The starting design was a nanobody of 126 residues, modelled against a DUF465 domain-containing protein from Undibacterium.

Target sequence: MDRIASMLPDLIQDLENFQRVLSELAIEEFELRKIESALEARSAHPANFPDLAKKRAQVSALKEAAAHLHSRLSGRIEQRQRDLFDQMPTFH

Starting nanobody: EVQLQASGGGLVQAGGSLRLSCAASGRISPASAMAWFRQAPGKEREFVTAIRWYDGSASYTDSVKGRFTISRDNAKNTVYLEMNSLKPEDTAVYYCATGLVADRGRIISEEEYDYWGQGTQVTVSS

Co-folded model of the target and the binder:
């Protein structure tokens, strides 16, 4: 099996995971910002949201996952660029 | 919402092996961890092992390292626990759980897991 072809499924999987995490983060951050805006405007009290700490922790977990996936993707792209560069002739 | 179904428990003699399964209904976020906890009679529920969905990295409590292996099958939305060299001390109800859990320091905390299975009984006779 071609070495490049064997690497593609992992890259695609990391990209799909990254896209899904970013989508989930956008939804959860939007909901969290609504709650925080209501608290800042004093139209609600923290006691009205007993799961607020949990929602903040979930957003934090999504941010951490996004950062890890971004790092994994960046590393895969850098390796492919290095491999391609090593095989290319020098240009002036 | 995720529903979890744990299975594979049973009665086994010390030194034996069992394989537990935890099937999830619905989509598991790549940011999720899936974990096994256990509760022996008269004891508090304790962390056993967990796996991070997006990269398959695993954590184990010290008492099961080298004997238990957690794995996942993305296509089936299922987590497995291979239990080898079982001891009477491993006797417990085993629960699977999942949630959006920050990797460091919190993967062992029950509070971080939003969805729990019914549990499956594992009994290890001497």
């Amino acid at each position: 099996m071609d070495r490049i072809a064997s690497m593609l499924p992992d890259l695609i999987q990391d990209l799909e995971n990254f896209q899904r995490v970013l989508s989930e983060l956008a939804i959860e951050e939007f909901e969290l910002r609504k709650i925080e805006s209501a608290l800042e405007a004093r139209s609600a009290h923290p006691a009205n949201f007993p799961d607020l700490a949990k929602k903040r922790a979930q957003v934090s977990a999504l941010k951490e996952a996004a950062a890890h996936l971004h790092s994994r993707l960046s590393g895969r792209i850098e390796q492919r660029q290095r491999d391609l560069f090593d095989q290319m002739p020098t240009f002036h | 919402e995720v529903q979890l179904q744990a299975s594979g428990g049973g009665l086994v003699q010390a030194g034996g092996s069992l394989r537990l399964s935890c099937a999830a209904s619905g989509r598991i976020s790549p940011a999720s961890a899936m974990a096994w906890f256990r509760q022996a009679p008269g004891k508090e529920r304790e962390f056993v092992t967990a796996i991070r969905w997006y990269d398959g990295s695993a954590s184990y409590t010290d008492s099961v390292k080298g004997r238990f292996t957690i794995s996942r099958d993305n296509a089936k939305n299922t987590v497995y626990l291979e239990m080898n060299s079982l001891k009477p001390e491993d006797t417990a109800v085993y629960y699977c759980a999942t949630g959006l859990v920050a990797d460091r320091g919190r993967i062992i905390s029950e509070e971080e897991y939003d969805y729990w299975g019914q549990g499956t009984q594992v009994t290890v006779s001497s």

The nanobody sat against target helices. Its CDR1 lay along target N17, R20, V21 and E24, its CDR2 reached A65, H68 and L69, and its CDR3 spanned K54 to E64. Numbering is sequential along each chain, not by an antibody scheme. All structures and outcomes here are computational: a prediction, not an assay, decided each comparison. Each mutant was compared with the parent sequence, the best design up to that point.

## Mutant 1: A31G

Binder A31, in CDR1, grazed target V21, A61, L62 and A65. With A31G, predicted binding was weaker, and the model could not place the nanobody reliably. In this setting, losing the methyl group may have loosened the loop.

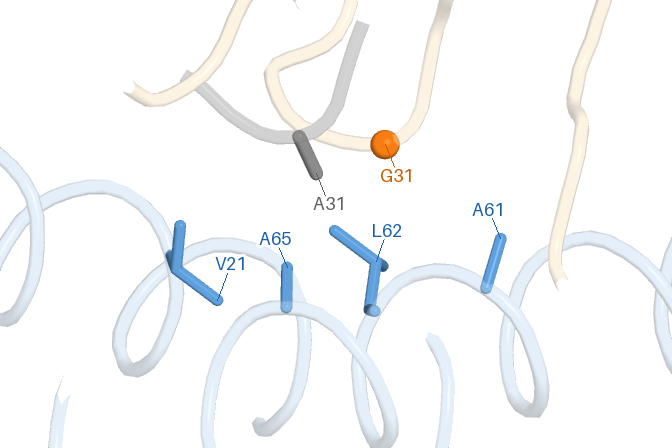
A31G beside target V21, A61, L62 and A65, with the old side chain gray, the new one orange and target residues blue. These views use one predicted model apiece and draw its polar contacts as dashes; the text goes by what most predictions agree on, which may be fewer bonds.

## Mutant 2: P30I+L100F+I108P

Binder P30 rested on target N17, R20 and V21. In CDR3, L100 lay against target Q58 and L62, while I108 had no lasting contact. The combination was predicted to boost binding and became the parent sequence.

The pose shifted. I30 covered target R20, V21 and E24 and made a backbone hydrogen bond to E24, plausibly using the amide hydrogen that proline lacks. F100 settled on target A57 and Q58, and P108 stayed off the interface. Binder Y54 gained a backbone hydrogen bond to target N17, while those from binder I28 and E111 were lost. No one substitution can take the credit.

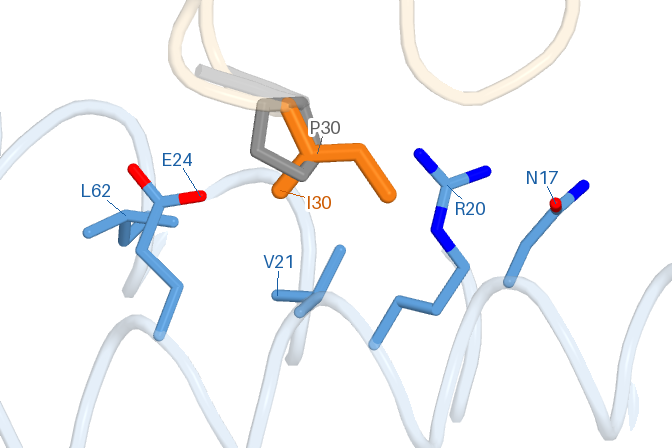
P30I near target N17, R20, V21 and E24, with the old binder laid onto the new pose.

## Mutant 3: R52G

Binder R52, in CDR2, stood close to the like charge of target R72. Replacing it with glycine was predicted to diminish binding sharply, leaving no dependable pose. The contacts do not explain this; the arginine may have supported the nanobody's own loops.

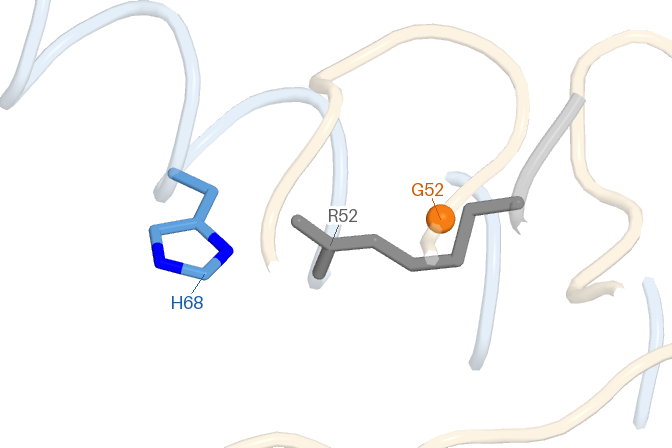
R52G with target H68.

## Mutant 4: S29H

Binder S29, in CDR1, hydrogen-bonded to target E24. Predicted binding was weaker with histidine. H29 hydrogen-bonded to target E24 and Q58 and pressed against E24 and L62, but neighboring I30 lost its backbone bond to E24. The ring probably made its contacts at the cost of displacing the loop.

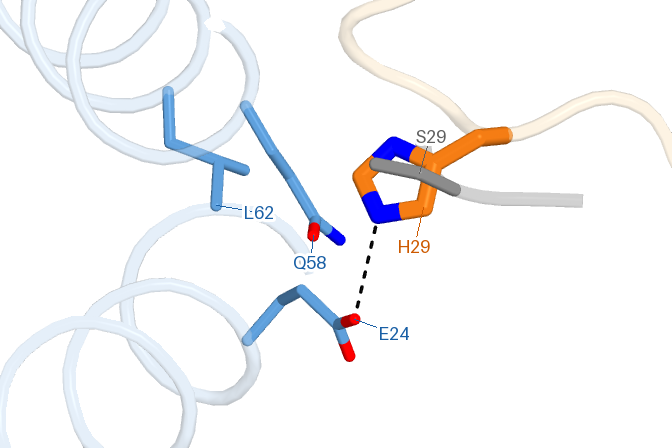
S29H with target E24, Q58 and L62.

## Mutant 5: S29L

S29L replaced the same serine, and its hydrogen bond to target E24, with a hydrophobic side chain. Predicted binding was much weaker, and the placement became uncertain. Leucine cannot hydrogen-bond through its side chain and, like histidine, may have been too bulky.

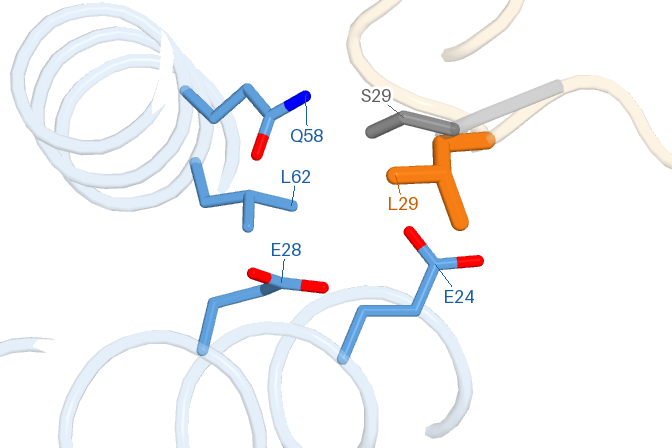
S29L with target E24, E28, Q58 and L62.

## Mutant 6: S29D+F100P

This pair changed binder S29, the partner of target E24, and F100, which lay over target A57 and Q58. It was predicted to diminish binding greatly, and no reliable complex emerged. Aspartate would face another acid, while proline would remove the aromatic surface and constrain CDR3. Either could have been responsible.

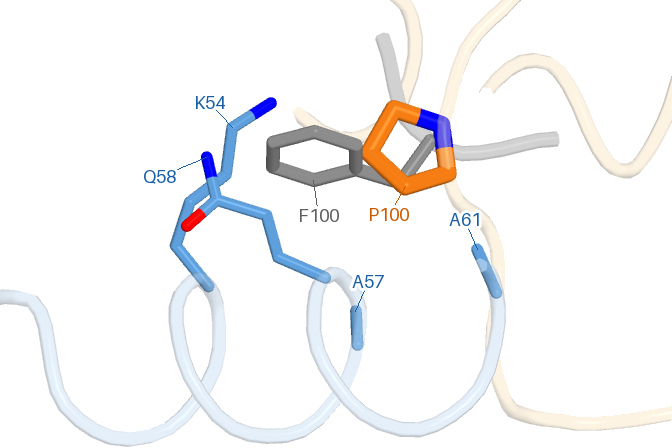
F100P with target K54, A57, Q58 and A61.

## Mutant 7: V101I+S109R

Neither V101 nor S109, both in the binder's CDR3, contacted the target consistently. Predicted binding came out stronger, and both substitutions were carried forward.

I101 just reached target A61 and E64, whereas R109 found no regular partner. Binder Y115 gained a hydrogen bond to target K54. Binder R52 no longer crowded target R72, although D103 approached the like charge of target E64. The larger isoleucine may have improved the fit, but it was not tested alone.

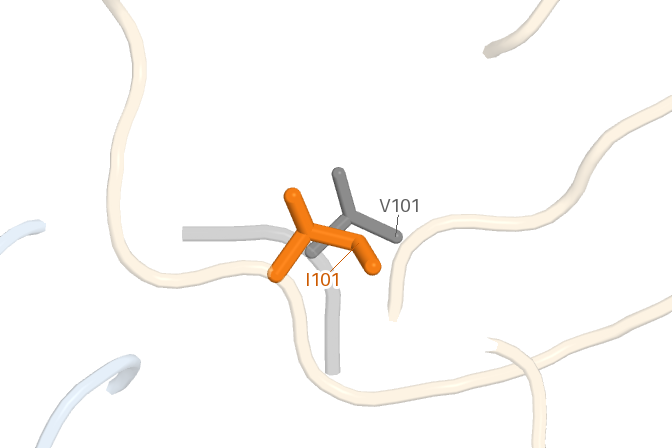
V101I, with no target residue close enough to be drawn.

## Mutant 8: S29T+A102R+R104Q

Binder S29 now hydrogen-bonded to target E24 and Q58. In CDR3, A102 touched target S60, and R104 leaned on target H68 while its backbone bonded to E64. Together the substitutions gave far weaker predicted binding, with no trustworthy pose. Threonine's branch or the long arginine at 102 may have crowded the interface, or the contact with target H68 may have been missed.

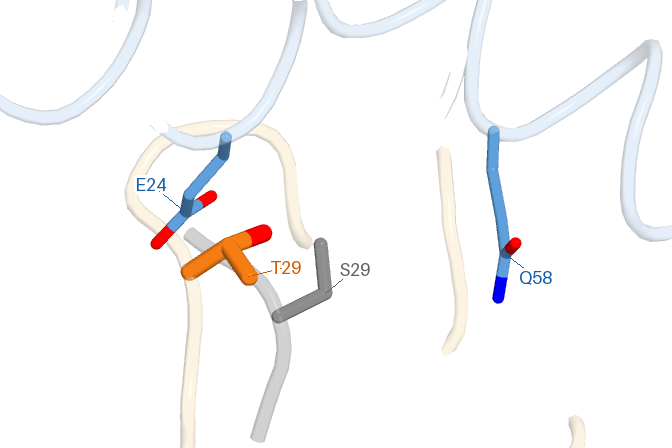
S29T with target E24 and Q58.

## Mutant 9: Y54R+F100W

Binder Y54, in CDR2, lay on target A65 and L69, hydrogen-bonded to H68 and made a backbone bond to N17. Binder F100 covered target A57 and Q58. Predicted binding was much weaker for the double mutant, which the model could not position with confidence. Arginine would bring charge onto a largely hydrophobic patch, and tryptophan may have been too large; their effects could not be separated.

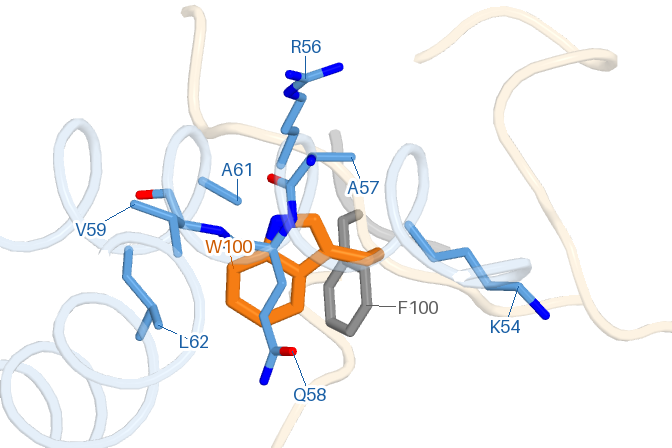
F100W near target K54, A57, Q58 and A61, with the mutant laid onto the earlier pose.

## Mutant 10: I30K

Binder I30 sat against target R20, V21 and E24, with its backbone bonded to E24. Lysine here was predicted to diminish binding severely, and the pose became unreliable. Although target E24 offered an opposite charge, the site probably needed a nonpolar group over V21, and R20 could have repelled the lysine.

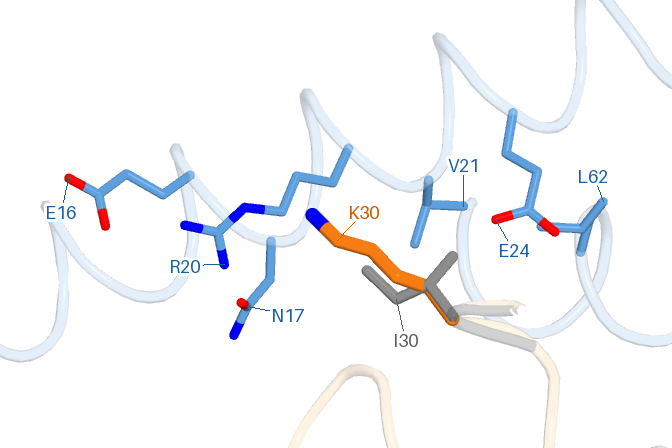
I30K near target R20, V21 and E24, with the mutant laid onto the earlier pose.

## Mutant 11: S29G+Y54P+A102S

These substitutions removed the binder's S29 hydroxyl, which bonded to target E24 and Q58, and its Y54 ring, which met A65, H68 and L69. They also made A102, next to target S60, polar. Predicted binding was far weaker, with no settled arrangement of the chains. Losing contacts in CDR1 and CDR2 at once was a likely cause, though no single substitution can be blamed.

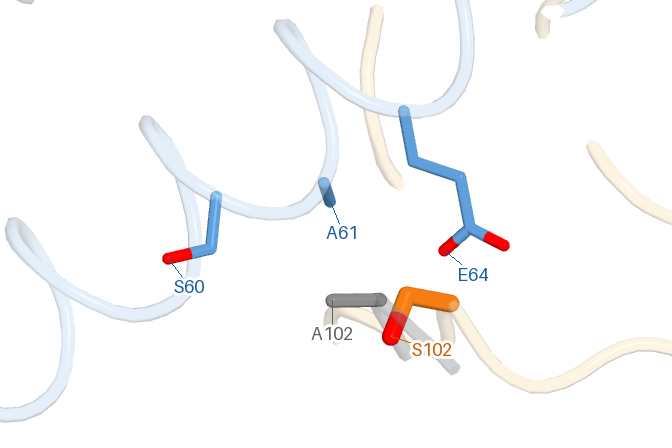
A102S near target S60, A61 and E64, with the mutant laid onto the earlier pose.

## Mutant 12: A31G

A31G was tried again in the current parent sequence, where binder A31 rested on target A61 and L62. This time it was predicted to boost binding, and it was kept. G31 only brushed the same residues, so added contact does not explain the gain. After the pose shift and the changes at 30, 100 and 101, extra room or backbone freedom may have helped where it had earlier been a liability.

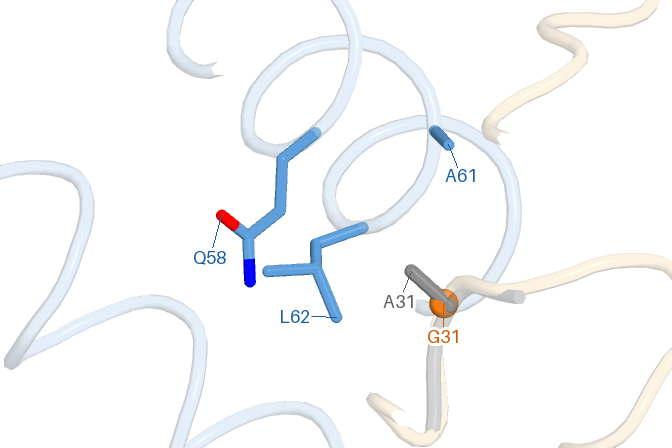
A31G with target Q58, A61 and L62.

## Mutant 13: G31W

Binder G31 lay in light contact with target A61 and L62. With tryptophan, predicted binding was far weaker and no convincing pose remained. An indole probably could not fit where the backbone ran so near the target helix.

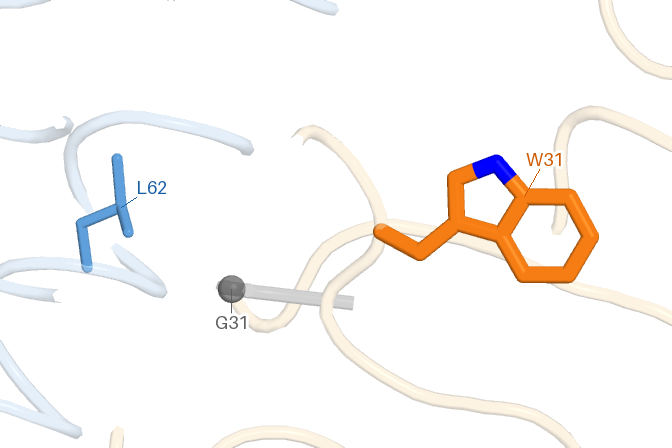
G31W near target L62, with the mutant laid onto the earlier pose.

## Mutant 14: Y54V

Binder Y54 by now touched target V21 as well as A65 and L69, and hydrogen-bonded to H68 and, through its backbone, N17. Valine was predicted to diminish binding greatly.

V54 kept the contacts with target N17, A65 and L69 but lost V21 and the bond to H68. Binder D55 picked up a hydrogen bond to target H68, and R104 formed a salt bridge with target E64, yet these did not compensate. Tyrosine's reach and hydrogen bonding therefore seemed to matter beyond simple hydrophobicity.

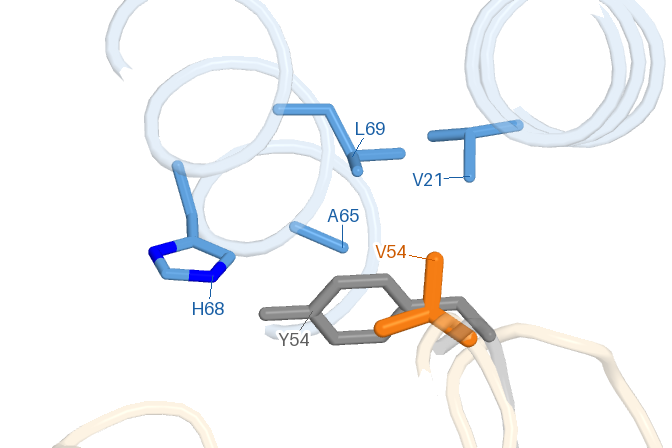
Y54V with target V21, A65, H68 and L69.

## Mutant 15: G31P+Y54H+F100I

Binder G31 skimmed target A61 and L62, Y54 spanned target V21, A65, H68 and L69, and F100 spread over target K54, A57, Q58 and A61. Changing all three gave much weaker predicted binding and an uncertain pose. Proline may have strained CDR1, and histidine and isoleucine would each cover less surface, but the individual costs are unknown.

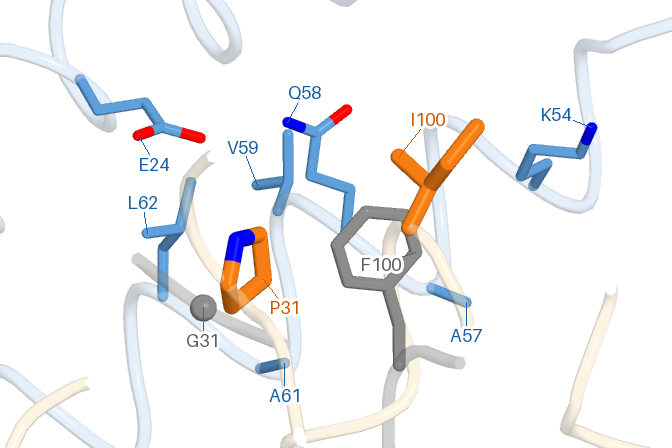
F100I and G31P near target K54, A57, Q58, A61 and L62, with the mutant laid onto the earlier pose.

## Mutant 16: I30L

Binder I30, still against target R20, V21 and E24, was exchanged for its isomer. Predicted binding was stronger, and the mutant became the parent sequence. L30 kept the packing with target R20 and V21 and the backbone bond to E24, while binder F100 lost touch with target K54 and A102 with S60. The contacts offer no clear reason for the gain; leucine's more distal branch may have fitted more comfortably.

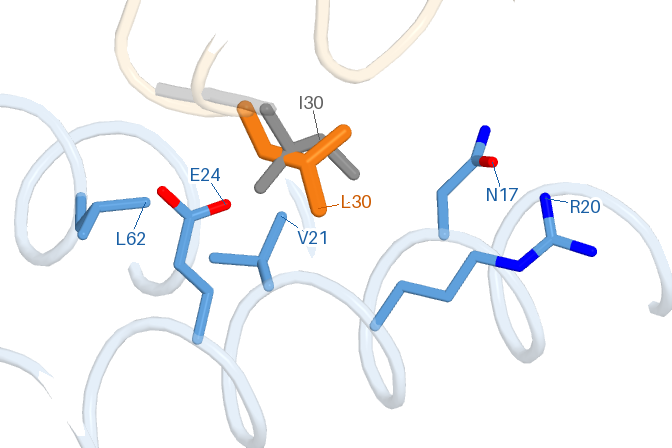
I30L with target N17, R20, V21, E24 and L62.

## Mutant 17: A58T+E112K

Binder A58, in CDR2, and E112, in CDR3, had no persistent target contact in this parent sequence. The pair was predicted to boost binding and was retained.

Neither new residue engaged the target. Elsewhere, binder S29, Y54 and F100 gained packing with target Q58, H68 and A61, respectively, and R104 left target H68. The effect was presumably indirect, through loop shape or overall charge, and cannot be assigned to either substitution.

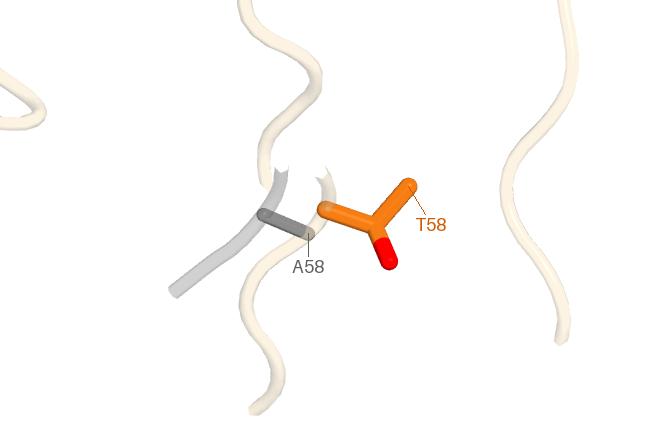
A58T, with no target residue close enough to be drawn.

## The resulting design

Mutant 17 was the best overall, with a confidently modelled interface and far stronger predicted binding than the start. It carried P30L+A31G+A58T+L100F+V101I+I108P+S109R+E112K.

Final nanobody: EVQLQASGGGLVQAGGSLRLSCAASGRISLGSAMAWFRQAPGKEREFVTAIRWYDGSTSYTDSVKGRFTISRDNAKNTVYLEMNSLKPEDTAVYYCATGFIADRGRIPREEKYDYWGQGTQVTVSS

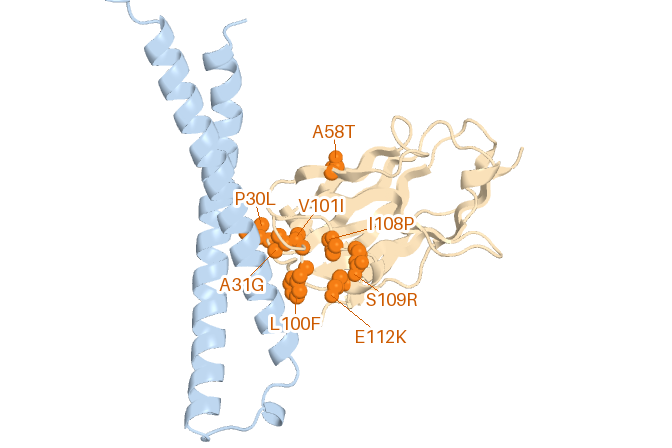
The final complex, with the target pale blue, the binder pale orange and side chains that differ from the start as orange spheres.

## What this target wants

The predictions favored hydrophobic cover of the target helices, with hydrogen bonds alongside. In CDR1, that meant serine at 29 to bond with target E24 and Q58, and an aliphatic residue at 30, preferably leucine, over target R20 and V21 with its backbone bonded to E24. Position 31 suited a very small residue, with glycine favored only in the later background.

In CDR2, the models preferred tyrosine at 54, reaching across target V21, A65, H68 and L69, and retention of R52 despite the nearby target R72. In CDR3, they favored phenylalanine at 100 and isoleucine at 101 over the target surface from A57 to A65, although neither was tested alone. Salt bridges from binder R27 to target E24 and from D55 to target R72 completed the final model, but those positions were never varied.

The predictions argued against bulk at binder 29 or 31, lysine at 30, glycine at 52 and a short side chain at 54. They also favored judging each substitution in its current background, since extra contacts did not always help and the same substitution could go either way.